# Reading a nanobody interface with a bacterial DUF433 protein

The target is a bacterial DUF433 domain-containing protein, and the sequence here may represent a single domain of it.

Target sequence: MINLSTVAHRDPEILSGAVVFIGTRVPVNSLFDYLEAGESLEEFLRQFPSVQRQQVIEVLEAARESVTTDALAA

Starting nanobody (VHH): EVQLVESGGGVVQPGGSLRLSCAASGFDLRFHYMAWYRQAAGIERELIASIDFGSTIKYVDSVKGRFTISRDNSENTMYLQMNSLRAEDTGLYYCARLNIDTDEADYWGQGTLVTVSS

Predicted structure:
């Protein structure tokens, strides 16, 4: 079980409470936008250098767990 | 490689209008925090308008109601519609890609000159 609260959070002062990578103002949605547009994880990290690779991996692992279990938790 | 190219500047009379373009390459403009800056002679560049990922738009008071920022994702291009132009709007206009963490520009275009004179 992956606890996303260590890698992402909401802060009302950041992008109106959008889910961002902790320590940054970069939306988690931006990762998925990049990947869905056919860009690599490496290109995302290059364009958003404040985001750590480990944070991205943990978000991807949480998404994988959510999709592959009966509990599709948000 | 990230590149930004401004165009659309020119000479216009007070009260006139111009539309500036910023063509982006090397990245997808819709996924980044973008801004327009202007620089009058002898003054440092100033942020005048910005647009973020969710299309939230902000303007400085001196241009609010007169300038409109927009983007065309199919052309990977940002625009600045400038109406009711005044002499104090004269200067070099730059588009920039902002670092969302610092709110400082990491990438700049070459600038396009806007001259408002009678």
């Amino acid at each position: 079980m992956i606890n996303l609260s260590t890698v992402a959070h909401r802060d009302p002062e950041i992008l109106s409470g959008a889910v961002v990578f902790i320590g940054t103002r970069v939306p988690v949605n931006s990762l998925f936008d990049y990947l869905e547009a056919g860009e690599s994880l490496e290109e995302f990290l290059r364009q958003f250098p404040s985001v750590q690779r480990q944070q991205v991996i943990e978000v991807l692992e949480a998404a994988r767990e959510s999709v592959t279990t009966d509990a599709l938790a948000a | 490689e990230v590149q930004l190219v401004e165009s659309g500047g020119g000479v216009v009379q007070p009260g006139g209008s111009l539309r500036l373009s910023c063509a982006a390459s090397g990245f997808d403009l819709r996924f980044h925090y973008m801004a327009w800056y202007r620089q009058a002679a002898g003054i440092e560049r100033e942020l005048i308008a910005s647009i973020d990922f969710g299309s939230t738009i902000k303007y400085v008071d001196s241009v609010k109601g007169r300038f409109t920022i927009s983007r065309d994702n199919s052309e990977n291009t940002m625009y600045l519609q400038m109406n009711s132009l005044r002499a104090e709007d004269t200067g070099l206009y730059y588009c920039a890609r902002l670092n969302i963490d610092t709110d400082e520009a990491d990438y700049w275009g070459q600038g396009t000159l806007v001259t408002v004179s009678s």

The site on the target combines loop residues, including Leu15, Thr24 to Pro27, Phe48 and Ser50, with helical surfaces bearing Asp33, Tyr34, Ala37 and Gln47. The nanobody approaches it with all three binding loops, CDR1, CDR2 and CDR3. Numbering runs sequentially along each chain and follows no antibody scheme.

Every structure here is predicted and every binding outcome is inferred from those predictions, with nothing measured. Each design is compared with its parent sequence, the best-ranked nanobody up to that point, and replacements are always in the nanobody.

## Phe53→Pro and Asp101→Glu

Phe53 in CDR2 rests against the target's Leu15, Pro27 and Phe48. Asp101 in CDR3 touches target Thr24 and hydrogen-bonds to Ser50 and the Arg25 backbone. With Phe53→Pro and Asp101→Glu, the nanobody is predicted to associate less readily than the parent sequence.

No reliable pose emerges. Proline could cost hydrophobic contact or distort CDR2, but the two replacements cannot be judged separately.

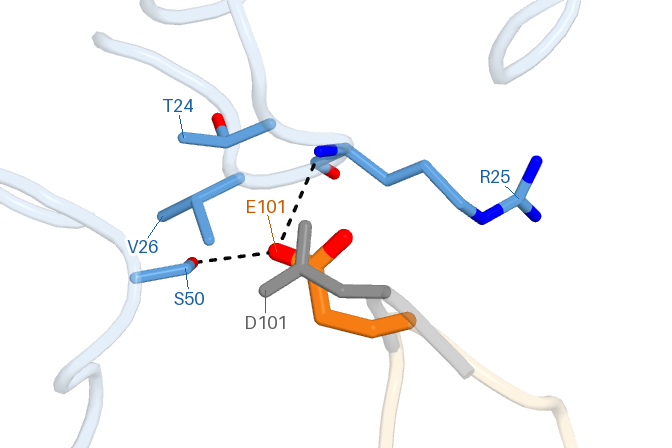
Asp101→Glu beside target Thr24, Arg25 and Ser50, with the old side chain gray, the new one orange and target residues blue. Throughout, dashed lines are the polar contacts of just the one model drawn; the discussion ignores those that don't recur across predictions.

## Phe53→Tyr and Arg97→Ile

Phe53→Tyr adds a hydroxyl to the ring facing the target's hydrophobic patch, while Arg97→Ile removes a CDR3 side chain that hydrogen-bonds to target Gln47. In predicted binding, this design underperforms the parent sequence.

Its placement is uncertain. An isoleucine side chain cannot donate that hydrogen bond, and a hydroxyl may be costly to bury, so either could contribute.

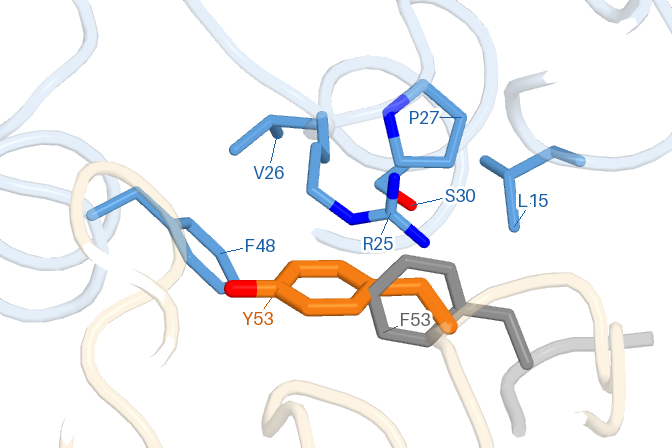
Phe53→Tyr among target residues including Leu15, Pro27 and Phe48.

## Phe27→Leu

The nanobody's Phe27, in CDR1, only grazes target Gln47. For Phe27→Leu, the model expects binding to fall.

There is no dependable pose, and so marginal a contact hardly explains the loss. The ring may instead help support the shape of CDR1.

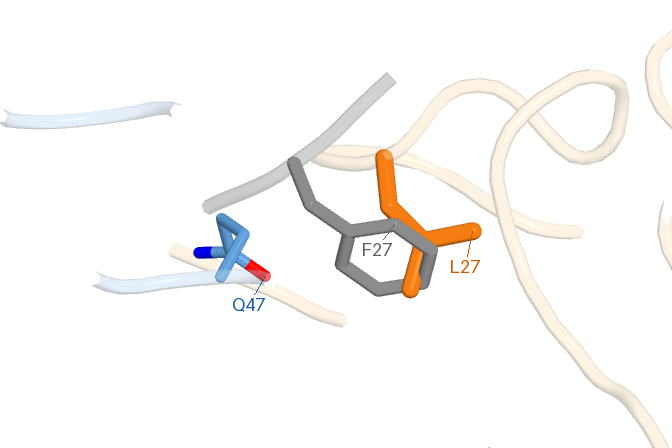
Phe27→Leu near target Gln47.

## Arg97→Thr and Asp103→Tyr

Arg97 hydrogen-bonds to target Gln47, and Asp103, also in CDR3, forms a salt bridge with target Arg25. After Arg97→Thr and Asp103→Tyr, computed affinity stands below that of the parent sequence.

The new contacts cannot be assigned with confidence. Threonine is probably too short to stand in for arginine, and tyrosine lacks the charge for a salt bridge, so both polar links may suffer.

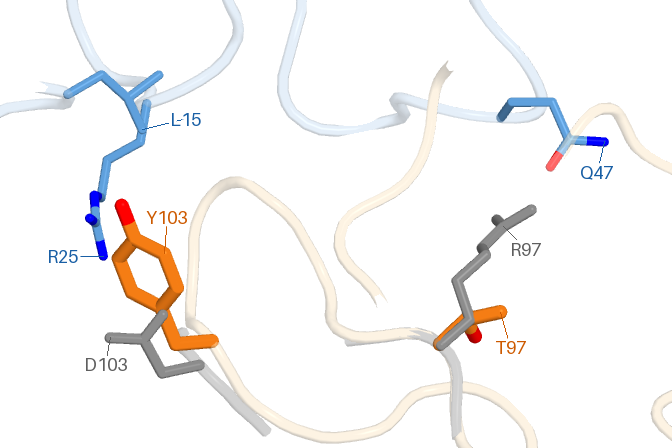
Arg97→Thr and Asp103→Tyr laid onto the earlier design's pose, with target Leu15, Arg25 and Gln47.

## Gly54→Val and Ile100→Pro

Gly54 in CDR2 has no consistent target contact. Ile100 in CDR3 lies against target Leu15, Arg25 and Val26, and its backbone hydrogen-bonds to Arg25. If Gly54→Val and Ile100→Pro go in, the parent sequence is predicted to be outperformed, and both are carried forward.

Pro100 keeps the backbone bond and the packing against Arg25, while Val54 finds no regular partner. Added contact therefore does not explain the gain. Either replacement might restrict its loop to a useful shape.

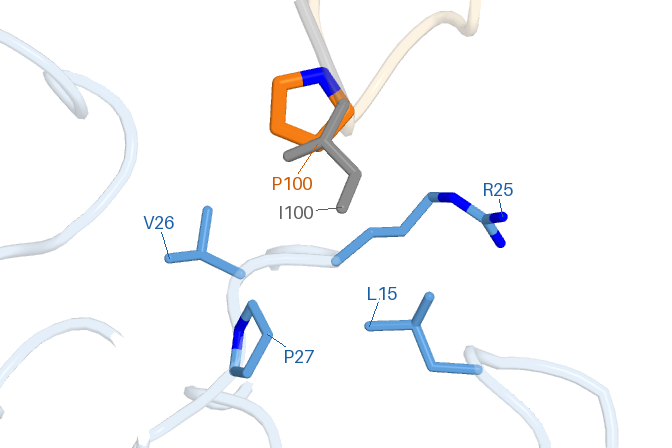
Ile100→Pro beside target Leu15, Arg25, Val26 and Pro27.

## His32→Ala and Asp103→Gly

His32 in CDR1 hydrogen-bonds to target Tyr34 and sits against Gln47 and Phe48, while Asp103 now only brushes target Arg25. With His32→Ala and Asp103→Gly, the modelled nanobody associates far less readily than the parent sequence.

No convincing pose is found. Losing the well-connected histidine seems the likelier cause, although glycine could also loosen CDR3.

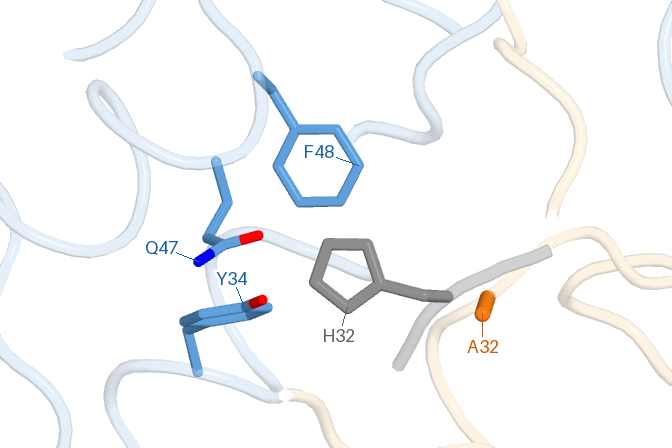
His32→Ala with target Tyr34, Gln47 and Phe48.

## His32→Arg and Asp103→Glu

His32→Arg exchanges the ring beside target Tyr34, Gln47 and Phe48 for a long cation, and Asp103→Glu lengthens the acid that skims target Arg25. The design's computed binding underperforms that of the parent sequence.

The bound geometry is unresolved. Arginine can donate hydrogen bonds but may fit poorly where a compact ring sat, and a cost from the glutamate cannot be excluded.

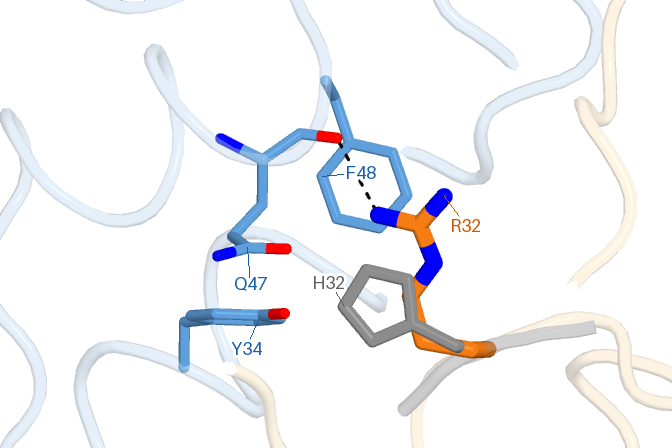
His32→Arg beside target Tyr34, Gln47 and Phe48.

## Gly26→Asn and Phe31→Trp

In CDR1, the Gly26 backbone hydrogen-bonds to target Gln47, and Phe31 lies along the target helix at Asp33, Tyr34 and Ala37. For Gly26→Asn with Phe31→Trp, binding is expected to fall.

The model cannot place this design securely. Tryptophan may be too bulky for the helix face, or asparagine may disfavor a backbone shape that glycine allows.

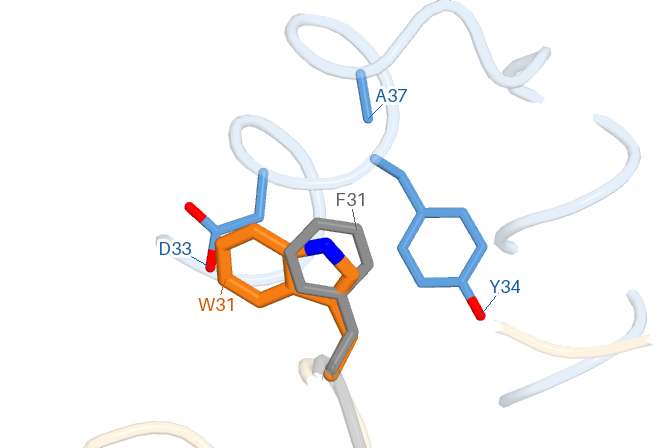
Phe31→Trp laid onto the earlier design's pose, with target Asp33, Tyr34 and Ala37.

## Pro100→Tyr

Pro100 meets target Arg25 through packing and a backbone hydrogen bond. After Pro100→Tyr, predicted affinity stands below that of the parent sequence.

Although the pose is unreliable, this single replacement shows that the side chain at position 100 matters. Tyrosine may crowd the target loop or give up useful rigidity.

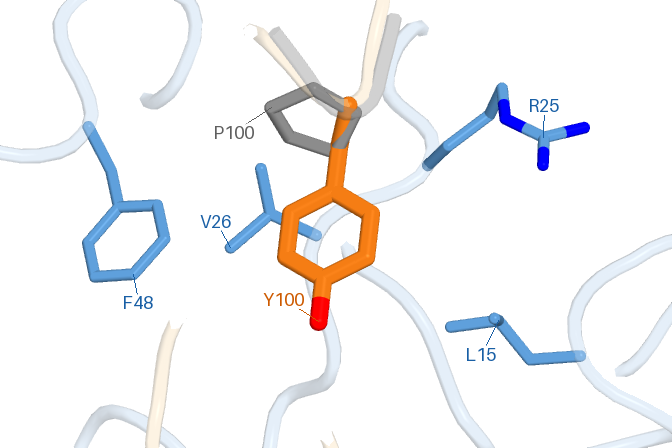
Pro100→Tyr with target Leu15, Arg25, Val26 and Phe48.

## Asp28→Ile

Asp28 in CDR1 makes no persistent contact with the target. If Asp28→Ile is made, the model expects the parent sequence to be surpassed as a binder, so Ile28 is carried forward.

The isoleucine packs against target Glu39. It plausibly adds contact surface while removing a negative charge from the neighborhood of another.

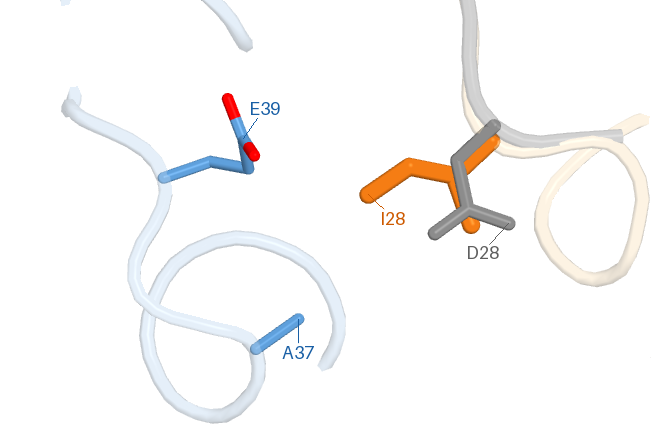
Asp28→Ile near target Ala37 and Glu39.

## Phe31→Ile

Phe31 covers target Asp33, Tyr34 and Ala37. The Phe31→Ile design is predicted to associate about as readily as the parent sequence, which keeps its phenylalanine.

Ile31 still touches target Asp33 and Tyr34, and trades Ala37 for Ser30 and Phe48. A branched hydrophobic side chain apparently serves about as well here as an aromatic ring.

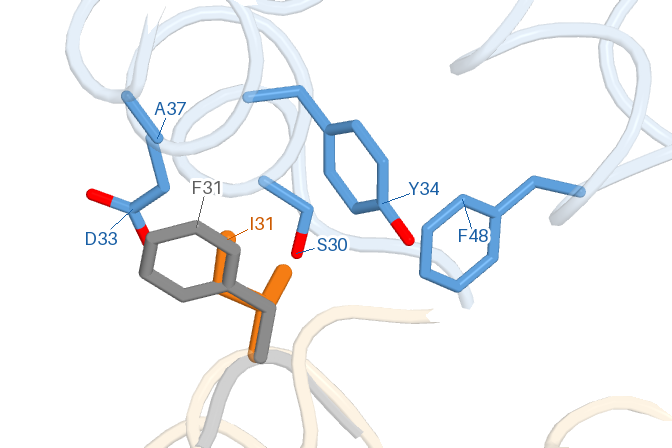
Phe31→Ile among target Ser30, Asp33, Tyr34, Ala37 and Phe48.

## Arg97→Ser

Arg97→Ser shortens the side chain that hydrogen-bonds to target Gln47. In modelled binding, the design underperforms the parent sequence.

Ser97 has no stable partner on the target, and the bond from the nanobody's Gly26 backbone to Gln47 also disappears. Arginine's reach may help hold that glutamine where both loops can engage it, consistent with the losses in the designs carrying Ile97 or Thr97.

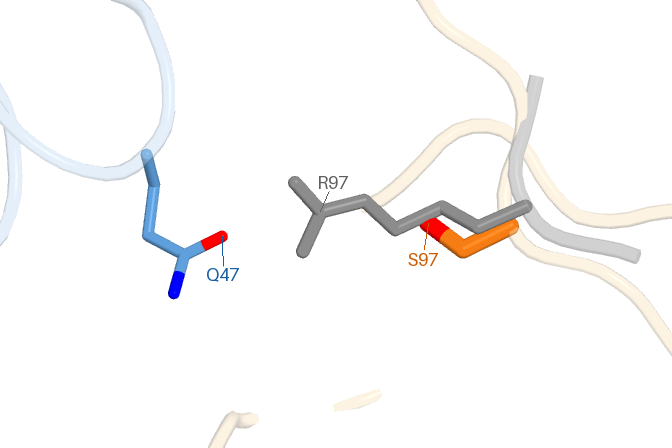
Arg97→Ser beside target Gln47.

## Phe31→Lys

Phe31→Lys puts a positive charge where the ring meets target Asp33, Tyr34 and Ala37. The model expects binding to fall sharply.

Lys31 keeps contact with Asp33 and Tyr34 and even forms a salt bridge with Asp33, while the nanobody's Ile28 gains contact with target Tyr34. Since isoleucine is tolerated at position 31, the likely problem is polarity: the ion pair may not repay the cost of desolvating lysine and losing hydrophobic cover.

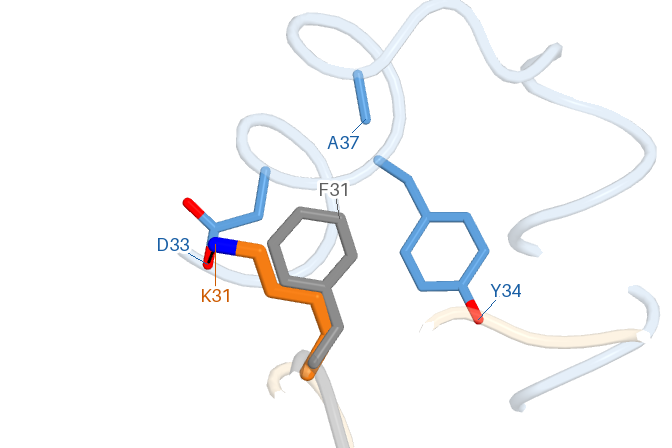
Phe31→Lys with target Asp33, Tyr34 and Ala37.

## Ile28→Asp and Asp103→Thr

Ile28 leans on target Glu39, and in this parent sequence Asp103 again forms a salt bridge with target Arg25. After Ile28→Asp and Asp103→Thr, expected affinity stands below the parent's.

Neither new residue holds a target contact. Undoing the favorable replacement at position 28 could be enough to explain the loss, which leaves the value of the salt bridge unsettled.

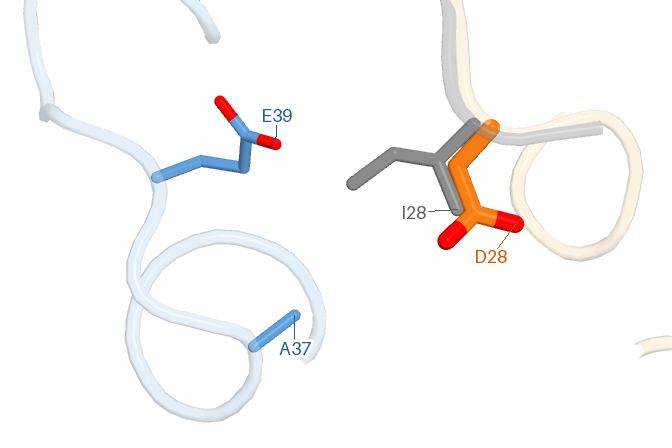
Ile28→Asp beside target Ala37 and Glu39.

## His32→Ser and Asp101→Tyr

His32 bonds to target Tyr34 and touches Phe48, while Asp101 engages target Thr24, Ser50 and the Arg25 backbone. If His32→Ser and Asp101→Tyr go in, the parent sequence is predicted to remain much the better binder.

No trustworthy pose results. Serine probably lacks histidine's reach, and tyrosine is a bulky substitute for a carboxylate, so two polar anchors may be disrupted at once.

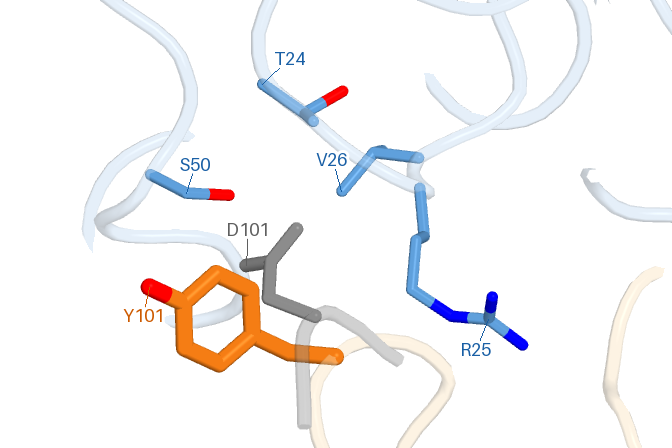
Asp101→Tyr with target Thr24, Arg25, Val26 and Ser50.

## His32→Ala

His32→Ala, this time alone, removes the ring that bonds to target Tyr34 and rests on Phe48. The design is computed to associate less readily than the parent sequence.

Ala32 makes no lasting target contact, which supports a role for the histidine itself. The loss is smaller than when Asp103→Gly accompanies it, but the parent sequences differ, so the gap cannot be assigned cleanly to glycine.

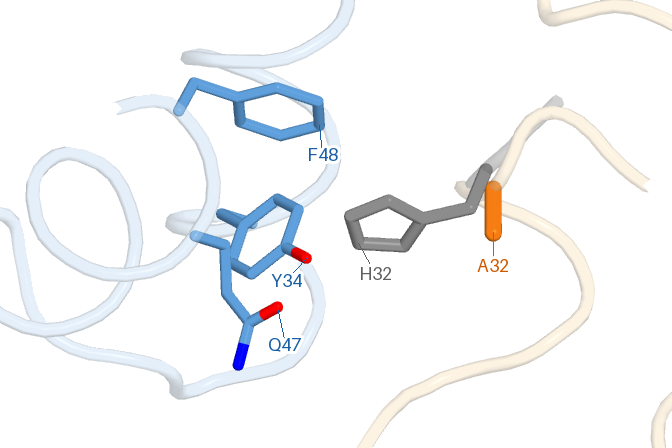
His32→Ala near target Tyr34, Gln47 and Phe48.

## Gly26→His and Pro100→Glu

Gly26 bonds through its backbone to target Gln47, and Pro100 does the same to target Arg25, against which it also packs. With Gly26→His and Pro100→Glu, predicted binding underperforms that of the parent sequence.

Both backbone bonds survive, but Glu100 packs against target Phe48 instead of Arg25. In CDR2, Asp52 loses target Leu15 and Phe53 loses target Phe48. Glutamate may be intruding on the hydrophobic patch, though His26 could share responsibility.

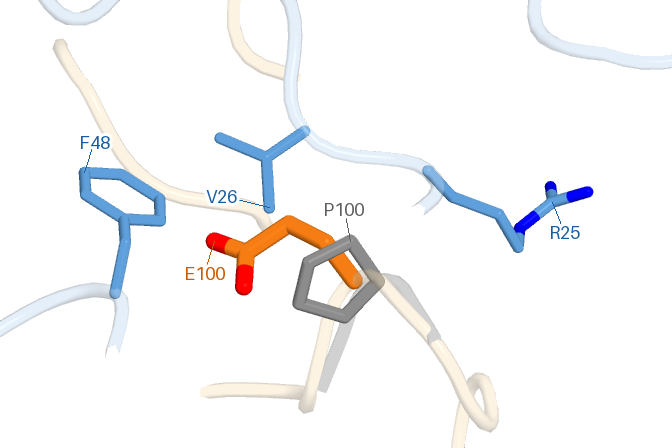
Pro100→Glu beside target Arg25, Val26 and Phe48.

## Phe53→Leu and Asp101→Glu

Phe53 spans target Leu15, Pro27 and Phe48, and Asp101 touches target Thr24 while bonding to Ser50 and the Arg25 backbone. For Phe53→Leu with Asp101→Glu, the model expects binding to rise greatly, and both are carried forward.

Leu53 retains target Pro27 and Phe48. Glu101 preserves the aspartate's contacts and adds packing against target Arg25 and Ser50. Its extra methylene may let the carboxylate settle more comfortably, and leucine may fit the patch better, but neither effect is isolated. Glu101 also appears in the lower-ranked design with Pro53, which suggests that proline is the liability there, although the backgrounds differ.

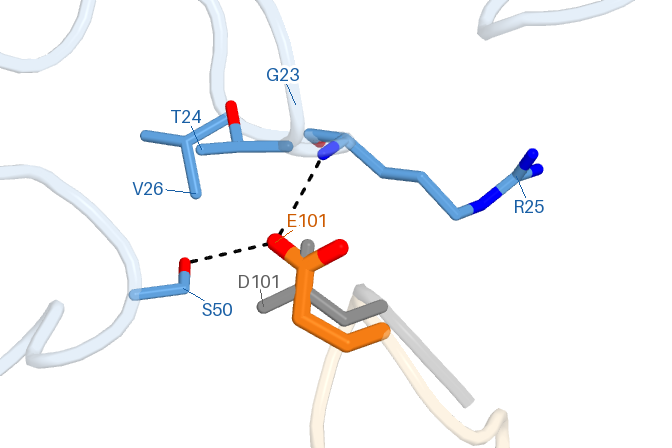
Asp101→Glu among target Gly23, Thr24, Arg25, Val26 and Ser50.

## Ile28→Asp

Ile28→Asp, now alone, puts an acid in place of the side chain touching target Glu39. Predicted affinity stands below that of the parent sequence, so Ile28 stays.

Asp28 has no regular target contact, and the nanobody's Gly26 loses its backbone bond to target Gln47. As in the earlier comparisons, lost packing and repulsion from Glu39 are plausible causes.

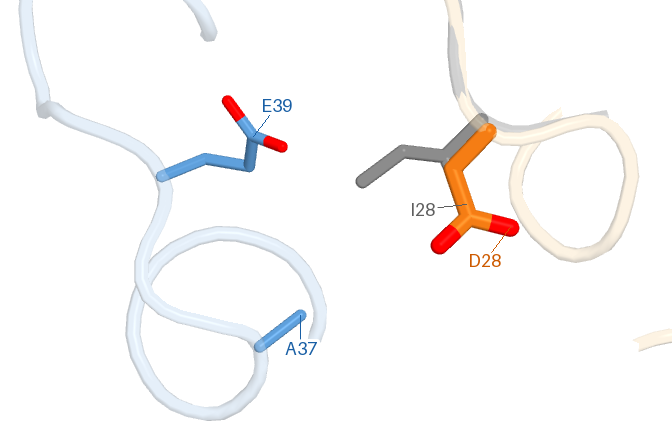
Ile28→Asp with target Ala37 and Glu39.

## The resulting nanobody and the target's preferences

The best-ranked design carries Asp28→Ile, Phe53→Leu, Gly54→Val, Ile100→Pro and Asp101→Glu. Its predicted binding is far better than that of the starting nanobody, and its interface is modelled with confidence.

Final sequence: EVQLVESGGGVVQPGGSLRLSCAASGFILRFHYMAWYRQAAGIERELIASIDLVSTIKYVDSVKGRFTISRDNSENTMYLQMNSLRAEDTGLYYCARLNPETDEADYWGQGTLVTVSS

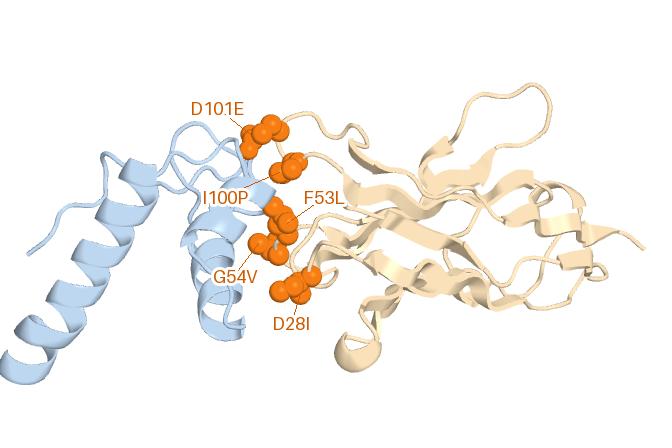
The whole final complex, with the target pale blue, the nanobody pale orange and the side chains that differ from the start as orange spheres.

In CDR1, the predictions favor hydrophobic side chains beside a polar anchor: isoleucine at 28 against target Glu39, phenylalanine or isoleucine at 31 over target Asp33 and Tyr34, and histidine at 32 bonding to that tyrosine. Target Gln47 is best served by the long side chain of Arg97 together with the backbone of the nanobody's Gly26.

Across the target's loops, they favor aliphatic packing and a well-placed acid. Leu53 covers target Pro27 and Phe48, while Asp52 and Val54 meet target Leu15 in the final complex. Pro100 sits against target Arg25, and Glu101 bonds to that residue's backbone and to target Ser50. Leu53 and Glu101 are supported only as a pair, and Val54 is never tested alone.

The predictions argue against aspartate at nanobody position 28, lysine at 31, small side chains at 32 or 97, tyrosine at 100 and leucine in place of Phe27. On this surface they favor preserving hydrophobic cover and the existing hydrogen bonds, even where giving up that cover would buy a new salt bridge.